Biochemist: The target is 2-dehydro-3-deoxy-D-gluconate 5-dehydrogenase from an unclassified Oscillibacter: MFYLSQLAGRVMLAQGSGKIINIASMTSFFGGQNVAAYSASKGGVVQLTKALSNEWMPHGINVNAIAPGYMETELSHDLMVSEAGTRITGRIPAGRWGRAEDMKGVTVFLASAASDYLSGNVIQVDGGFLCN

The starting minibinder has this sequence: GEEEEEEAKKILKFFPEGKKFVIIEDFPPPDDEESKRAREVSREIAPKLDKLLRKELGDYLLVADPN

Folding the sequences together gives this model.
């Protein structure tokens, strides 16, 4: 179990409430290519999200994750505009890479009382990639 | 107890006071270059999302593991 998750949980247990939002990945659910260690780590985030939810939901603490798809960032931009990146974009039903703005709404929902009965879940925010 | 609370306070530099939720990106660093790159791309999301959420939700939020 990751150290920061344990410490955040301790603070929230003392407060009697809280919401934890982990960052998983679409590679939590498929291995990808040449990213085996990354995919293993993001698969672990899914399992930790469930385990922490089991431990802390009885104390009023929700534990969920979001799973971003292909994201446009400064580090990924060159890949996105490359020939390989163009092929990736063609496989995304939304027809574009995600941006941080695309994560805002689901994060607000998971941080709010609107999600009080939702815990142990991983929400895919990937432009439909994993469904195709 | 007091020791547990003190340890938590040492880590609370990642928690703004009074926060009710936290975003966590914390996993052992991958050991190959492409996995490291994928993780670094993922780690770019949390600070950008934090900035967007502060505009919407005000004072909240823990940011991911700095390592």
């Amino acid at each position: 179990m990751f150290y920061l998750s344990q410490l955040a949980g301790r603070v929230m247990l003392a407060q009697g409430s809280g919401k934890i939002i982990n960052i998983a990945s679409m590679t939590s659910f498929f291995g990808g290519q040449n990213v085996a260690a990354y995919s293993a780590s993001k698969g672990g985030v899914v399992q930790l999200t469930k385990a922490l939810s089991n431990e802390w939901m009885p104390h009023g603490i929700n534990v969920n994750a979001i799973a971003p798809g292909y994201m446009e960032t400064e580090l990924s931009h060159d890949l996105m505009v490359s020939e390989a990146g163009t092929r990736i974009t063609g496989r995304i039903p939304a027809g574009r890479w995600g941006r941080a703005e695309d994560m805002k709404g689901v994060t607000v929902f998971l941080a709010s009382a609107a999600s009080d009965y939702l815990s142990g879940n991983v929400i895919q925010v990937d432009g439909g990639f994993l469904c195709n | 107890g007091e020791e547990e609370e003190e340890e938590a306070k040492k880590i609370l530099k990642f928690f703004p006071e009074g926060k009710k939720f936290v975003i966590i990106e914390d996993f052992p660093p991958p050991d190959d270059e492409e996995s490291k790159r994928a993780r670094e791309v993922s780690r770019e999301i949390a600070p950008k999302l934090d900035k967007l959420l502060r505009k919407e939700l005000g004072d909240y939020l823990l940011v991911a593991d700095p390592n």

Where is the site?

Structural biologist: It spans the target's N-terminal helix, the strand around Ile21, and helices bearing Tyr38, Leu75 and Met103. The starting binder has no reliable placement there. All structures and outcomes come from comparing predicted interfaces, not from measurement.

Biochemist: What do the binder replacements S42Q, L49Y and D65P do?

Structural biologist: Computed binding is essentially unchanged. This mutant also lacks a dependable pose, so there are no contacts to interpret.

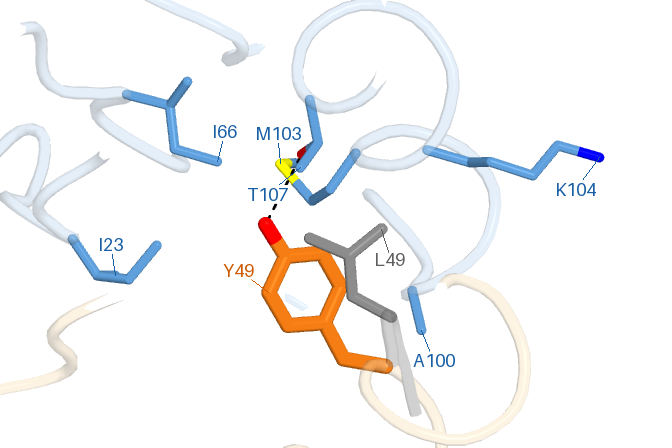
L49Y near target Ile23, Met103 and Thr107, with the old side chain gray, the new one orange and target residues blue. Dashes in these pictures mark polar contacts in a single prediction; the description keeps to bonds found in a majority of the models.

Biochemist: How about E7Y, I11L and E44D?

Structural biologist: Computed binding stays level. Binder Tyr7 grazes target Leu4 and Leu7, Leu11 rests on target Leu7, and Asp44 meets target Thr73, but these contacts bring no advantage. We keep the starting design.

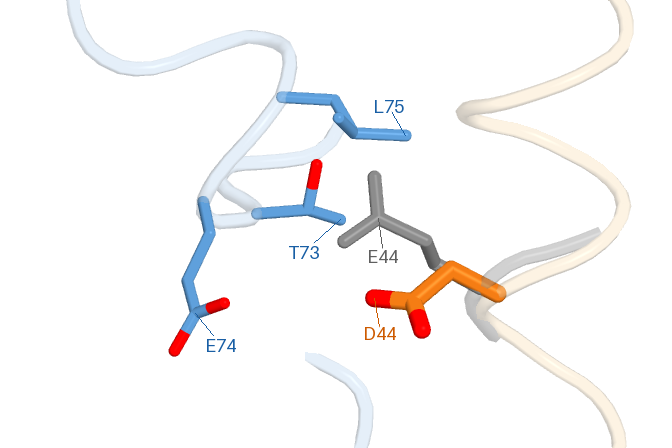
E44D beside target Thr73, Glu74 and Leu75.

Biochemist: And I23D with L49H?

Structural biologist: The pair is predicted to diminish binding. Both trade hydrocarbon for polar groups, but without a trustworthy pose the cause is unclear.

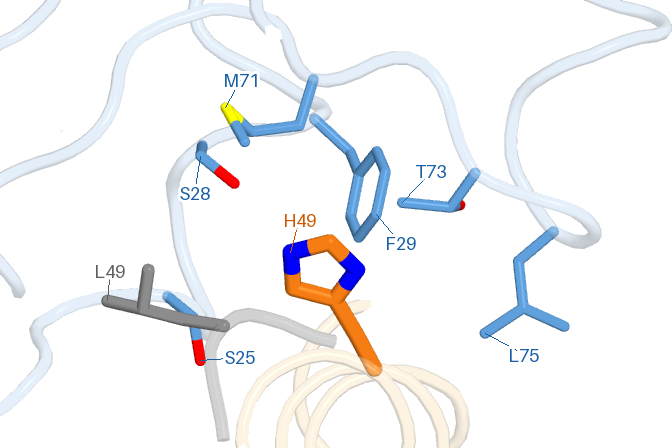
L49H near target Phe29, Met71 and Leu75, with the old binder superimposed on the new pose.

Biochemist: What about D26N, P28D and D31L?

Structural biologist: Computed binding hardly moves, so none is kept. Binder Asn26 lies against target Met1 and makes a backbone hydrogen bond to target Lys42, while Asp28 and Leu31 only brush target Ser41 and Ala37.

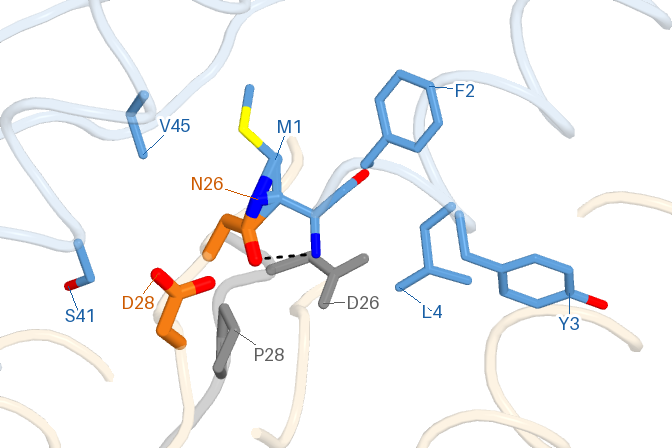
D26N and P28D near target Met1, Ser41 and Val45.

Biochemist: F14E and L53K?

Structural biologist: Computed binding goes down. Hydrophobic residues in the binder's helices become charged, but neither version docks convincingly, so contacts offer no explanation.

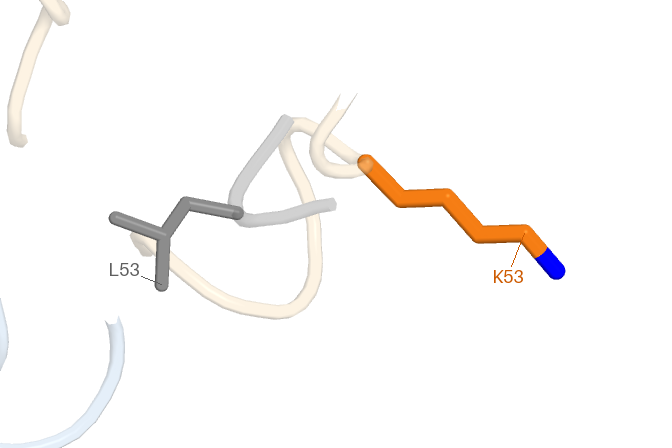
L53K, with the old binder overlaid on the new pose and no target residue close enough to draw.

Biochemist: What happens with E4R, F15L and F21I?

Structural biologist: They are predicted to boost binding, making this the best design so far. The binder now has a defined pose. Its Leu15 nestles against target Ala8, Val11 and Met12, with a backbone hydrogen bond to Gln15. Binder Arg4 skims the target's N-terminus, and Ile21 skims target Met12 and Lys19. Leucine plausibly suits that hydrophobic helix face, though no replacement is isolated.

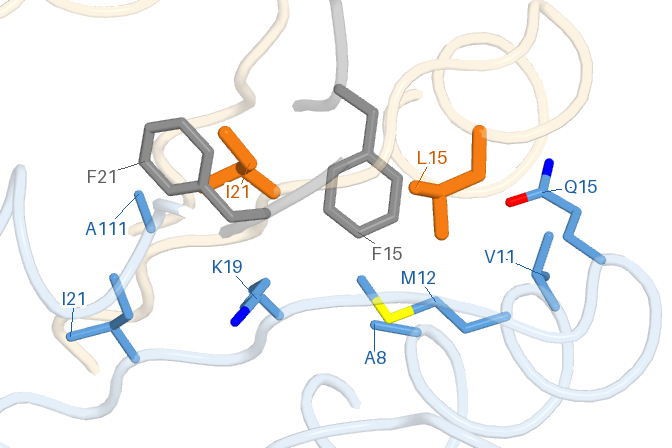
F21I and F15L by target Ala8, Val11, Met12 and Lys19.

Biochemist: On that design, what do I23N, E34I and A38I do?

Structural biologist: Computed binding goes down sharply, and the pose becomes unreliable. Previously binder Ile23 lightly touched target Ile21 and Ile23, Glu34 met target Asn34, and Ala38 sat against target Tyr38. Asparagine may suit the hydrophobic strand poorly, or isoleucine may crowd the tyrosine.

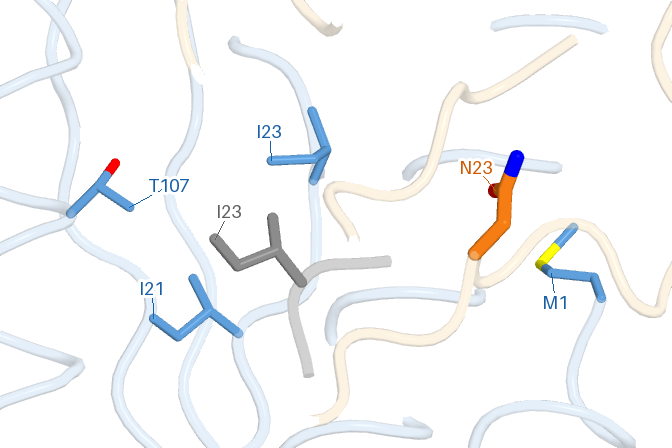
I23N near target Ile21, Ile23 and Thr107, with the mutant placed on the earlier design's pose.

Biochemist: How do P16A and D26Q fare?

Structural biologist: Computed binding goes up, and both are carried forward. Binder Asp26 had only fleeting contact with target Met1 and Val45. Gln26 reaches target Phe2 and Val45, hydrogen-bonds to Ser5 and makes a backbone hydrogen bond to Lys42. Binder Ala16, like the proline, just grazes target Gln15. Contacts elsewhere shift both ways, so crediting the longer, neutral glutamine is an inference.

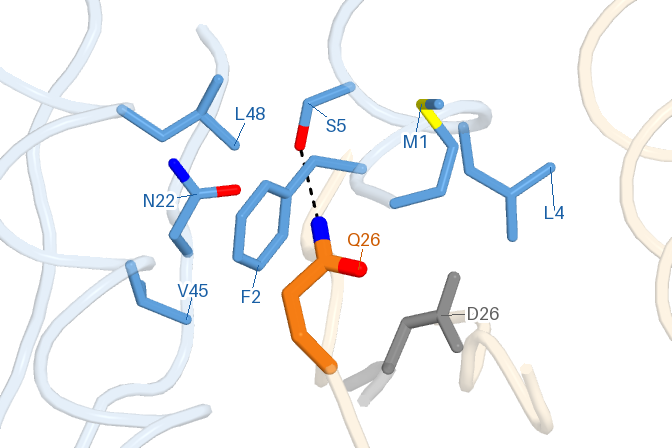
D26Q among target Phe2, Ser5, Asn22 and Val45.

Biochemist: What about L49Y alone?

Structural biologist: It is predicted to boost binding, and joins the best design so far. Binder Leu49 contacted target Met103. Tyrosine keeps that contact, adds target Ile23 and Thr107, and hydrogen-bonds to the threonine. A ring tipped with a hydroxyl seems to suit this mostly hydrophobic patch. Its earlier appearance, in a binder with no settled pose, could have masked the benefit.

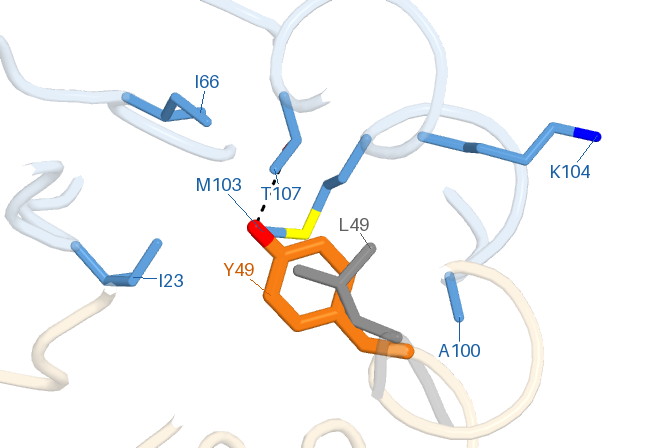
L49Y alongside target Ile23, Met103 and Thr107.

Biochemist: And V41F with A64V?

Structural biologist: Computed binding goes down steeply. At binder position 41, phenylalanine keeps target Ser76 but exchanges Thr73 for Leu75. Val64 loses alanine's faint contact with target Leu4. Binder Ile21 also leaves target Lys19, and Gln26 leaves target Asn22, suggesting that the added bulk shifts the binder.

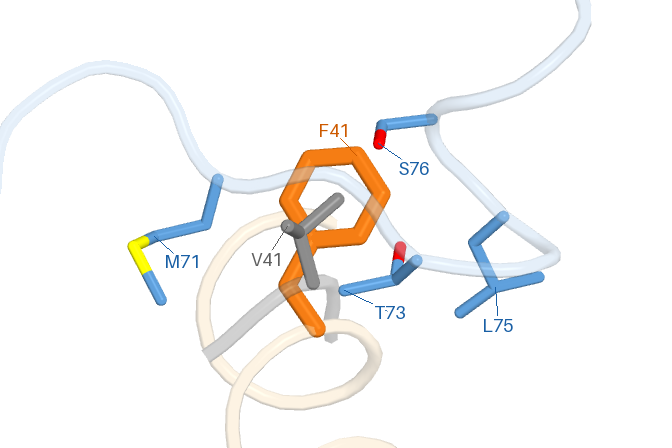
V41F near target Thr73, Leu75 and Ser76.

Biochemist: What comes of V22M and Y49I?

Structural biologist: They are predicted to diminish binding greatly. Binder Met22 keeps valine's contact with target Met12 and its backbone pairing with target Lys19 and Ile21, and adds Ala8. Binder Ile49 holds target Met103 and gains Ala100, but loses Ile23 and Thr107, including the hydrogen bond. Either crowding by methionine or a poor isoleucine fit could be responsible.

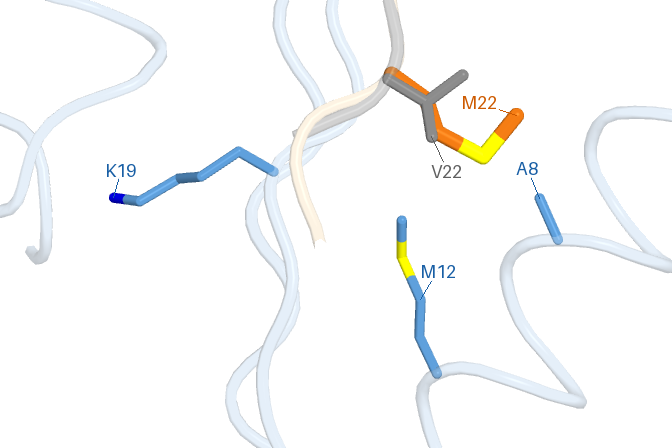
V22M beside target Ala8, Met12 and Lys19.

Biochemist: How about E2R, E25F and E34R?

Structural biologist: Computed binding holds steady, and they are not adopted. Binder position 2 stays clear of the target, 25 still lies on target Ile23, and 34 still meets target Asn34. Very different side chains keep the same partners.

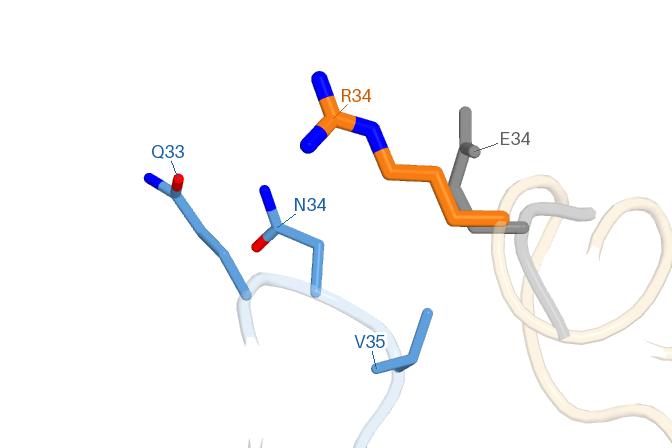
E34R next to target Gln33, Asn34 and Val35.

Biochemist: I23V, L53V and D65P?

Structural biologist: Computed binding goes down. Binder Val23 retains target Ile21 and Ile23, but shortening Leu53 gives up target Lys104, leaving Thr107. Pro65 loses aspartate's contact with target Leu4 and its hydrogen bonds to the backbone of Tyr3 and Leu4. Proline has no side-chain acceptor to replace them, which may contribute.

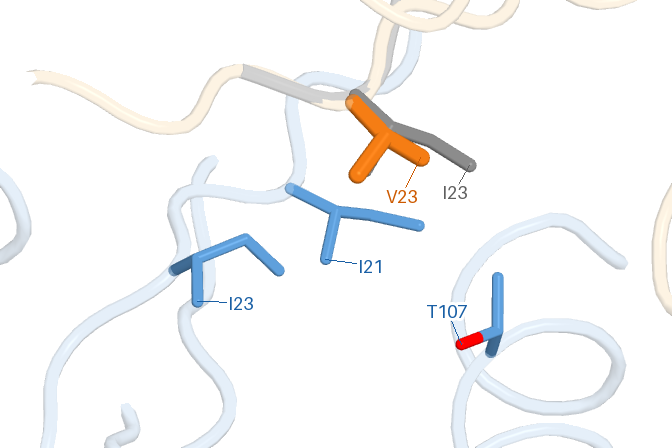
I23V facing target Ile21, Ile23 and Thr107.

Biochemist: What do E25F, S42Q and P66T give?

Structural biologist: This mutant is predicted to boost binding and becomes the best design so far. Binder Ser42 scarcely reached target Tyr38, whereas Gln42 hydrogen-bonds to target Tyr38, Lys42 and the backbone of Ala24. Binder Phe25 stays on target Ile23, and position 66 remains without a lasting contact. Glutamine's reach and amide group are the likeliest explanation now that the binder is seated, although it is not tested alone.

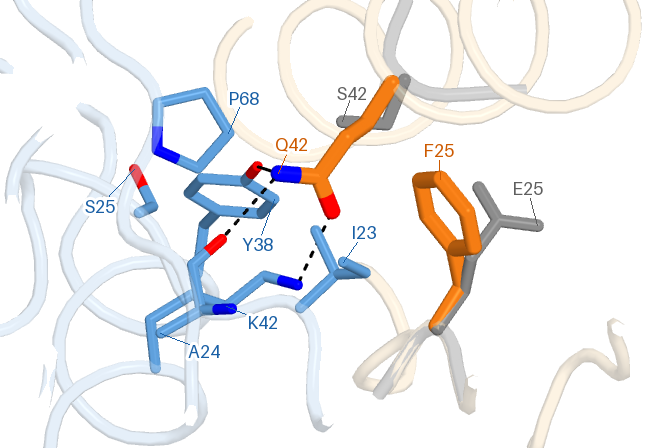
S42Q and E25F near target Ile23, Ala24, Tyr38 and Lys42.

Biochemist: And I23T with F25M?

Structural biologist: Computed binding goes down by a wide margin. Binder Thr23 makes a backbone hydrogen bond with target Ile21 but loses isoleucine's packing against target Ile21 and Ile23. Binder Met25 moves from target Ile23 to Met1 and Asn22, and Lys20 loses its backbone pairing with target Lys19. The strand appears to slip, perhaps for want of hydrophobic anchoring.

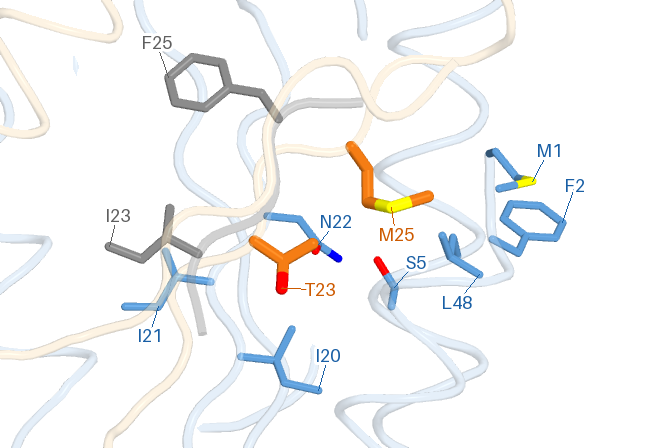
F25M and I23T near target Met1, Ile21 and Asn22, with the old binder superimposed on the new pose.

Biochemist: What about D31T, Y49L and E56D?

Structural biologist: Computed binding is about the same, so they are not retained. Binder Thr31 keeps target Ala37, and Asp56 preserves the salt bridge to target Lys104. Leu49 contacts only target Met103, while binder Ile23 picks up target Thr107, possibly compensating. Tyrosine's predicted advantage therefore seems to depend on context.

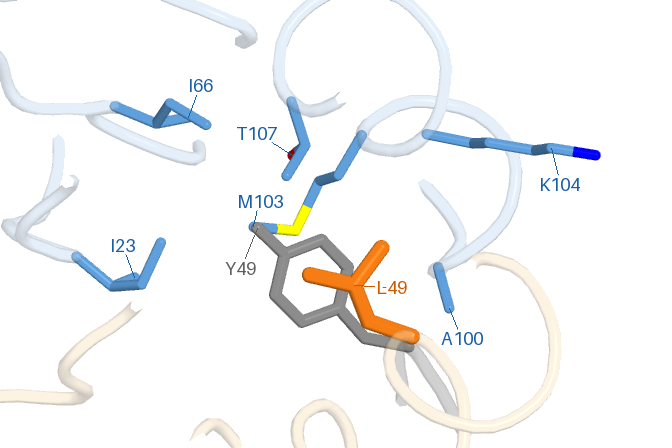
Y49L by target Ile23, Met103 and Thr107.

Biochemist: Which design is best overall?

Structural biologist: The one carrying E4R, F15L, P16A, F21I, E25F, D26Q, S42Q, L49Y and P66T. Its computed binding is far above the start's, and its interface is predicted with confidence.

Its sequence is: GEEREEEAKKILKFLAEGKKIVIIFQFPPPDDEESKRAREVQREIAPKYDKLLRKELGDYLLVADTN

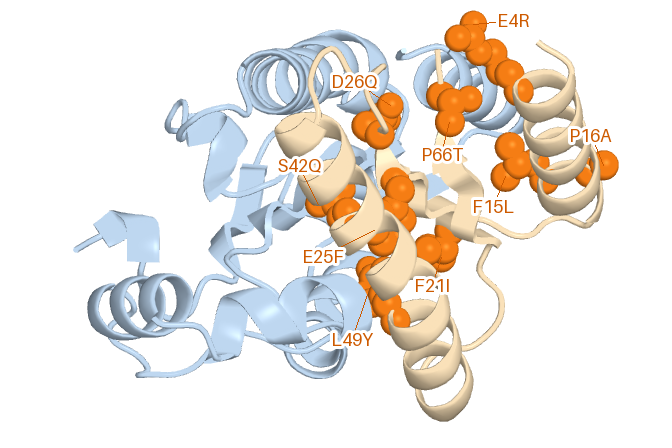
The final complex, with the target pale blue, the binder pale orange and side chains that differ from the start as orange spheres.

Biochemist: So what does this target want from a binder?

Structural biologist: The predictions favor a strand that pairs with the target's, through the backbones of binder Lys20, Val22 and Ile24, with hydrophobic residues at binder positions 21 to 25. Binder Ile11, Leu12 and Leu15 supply aliphatic packing against the target's N-terminal helix. On the binder's second helix, Ile45, Leu52 and Leu53 cover the region around target Ala100 to Thr107, with tyrosine at 49, or leucine in some contexts.

Among polar binder residues, the predictions favor glutamines at 26 and 42, long enough to hydrogen-bond into the site. Acidic side chains sit at 44, by the backbone of target Glu74 and Leu75, at 56, opposite target Lys104, and at 65, by the backbone of target Tyr3 and Leu4.

The main thing to avoid is a polar residue at binder position 23, since every mutant with one is predicted to diminish binding. Extra bulk at 22, 38, 41 or 64, isoleucine at 49, a shorter or charged residue at 53 and proline at 65 also look risky, though each appears only alongside other replacements.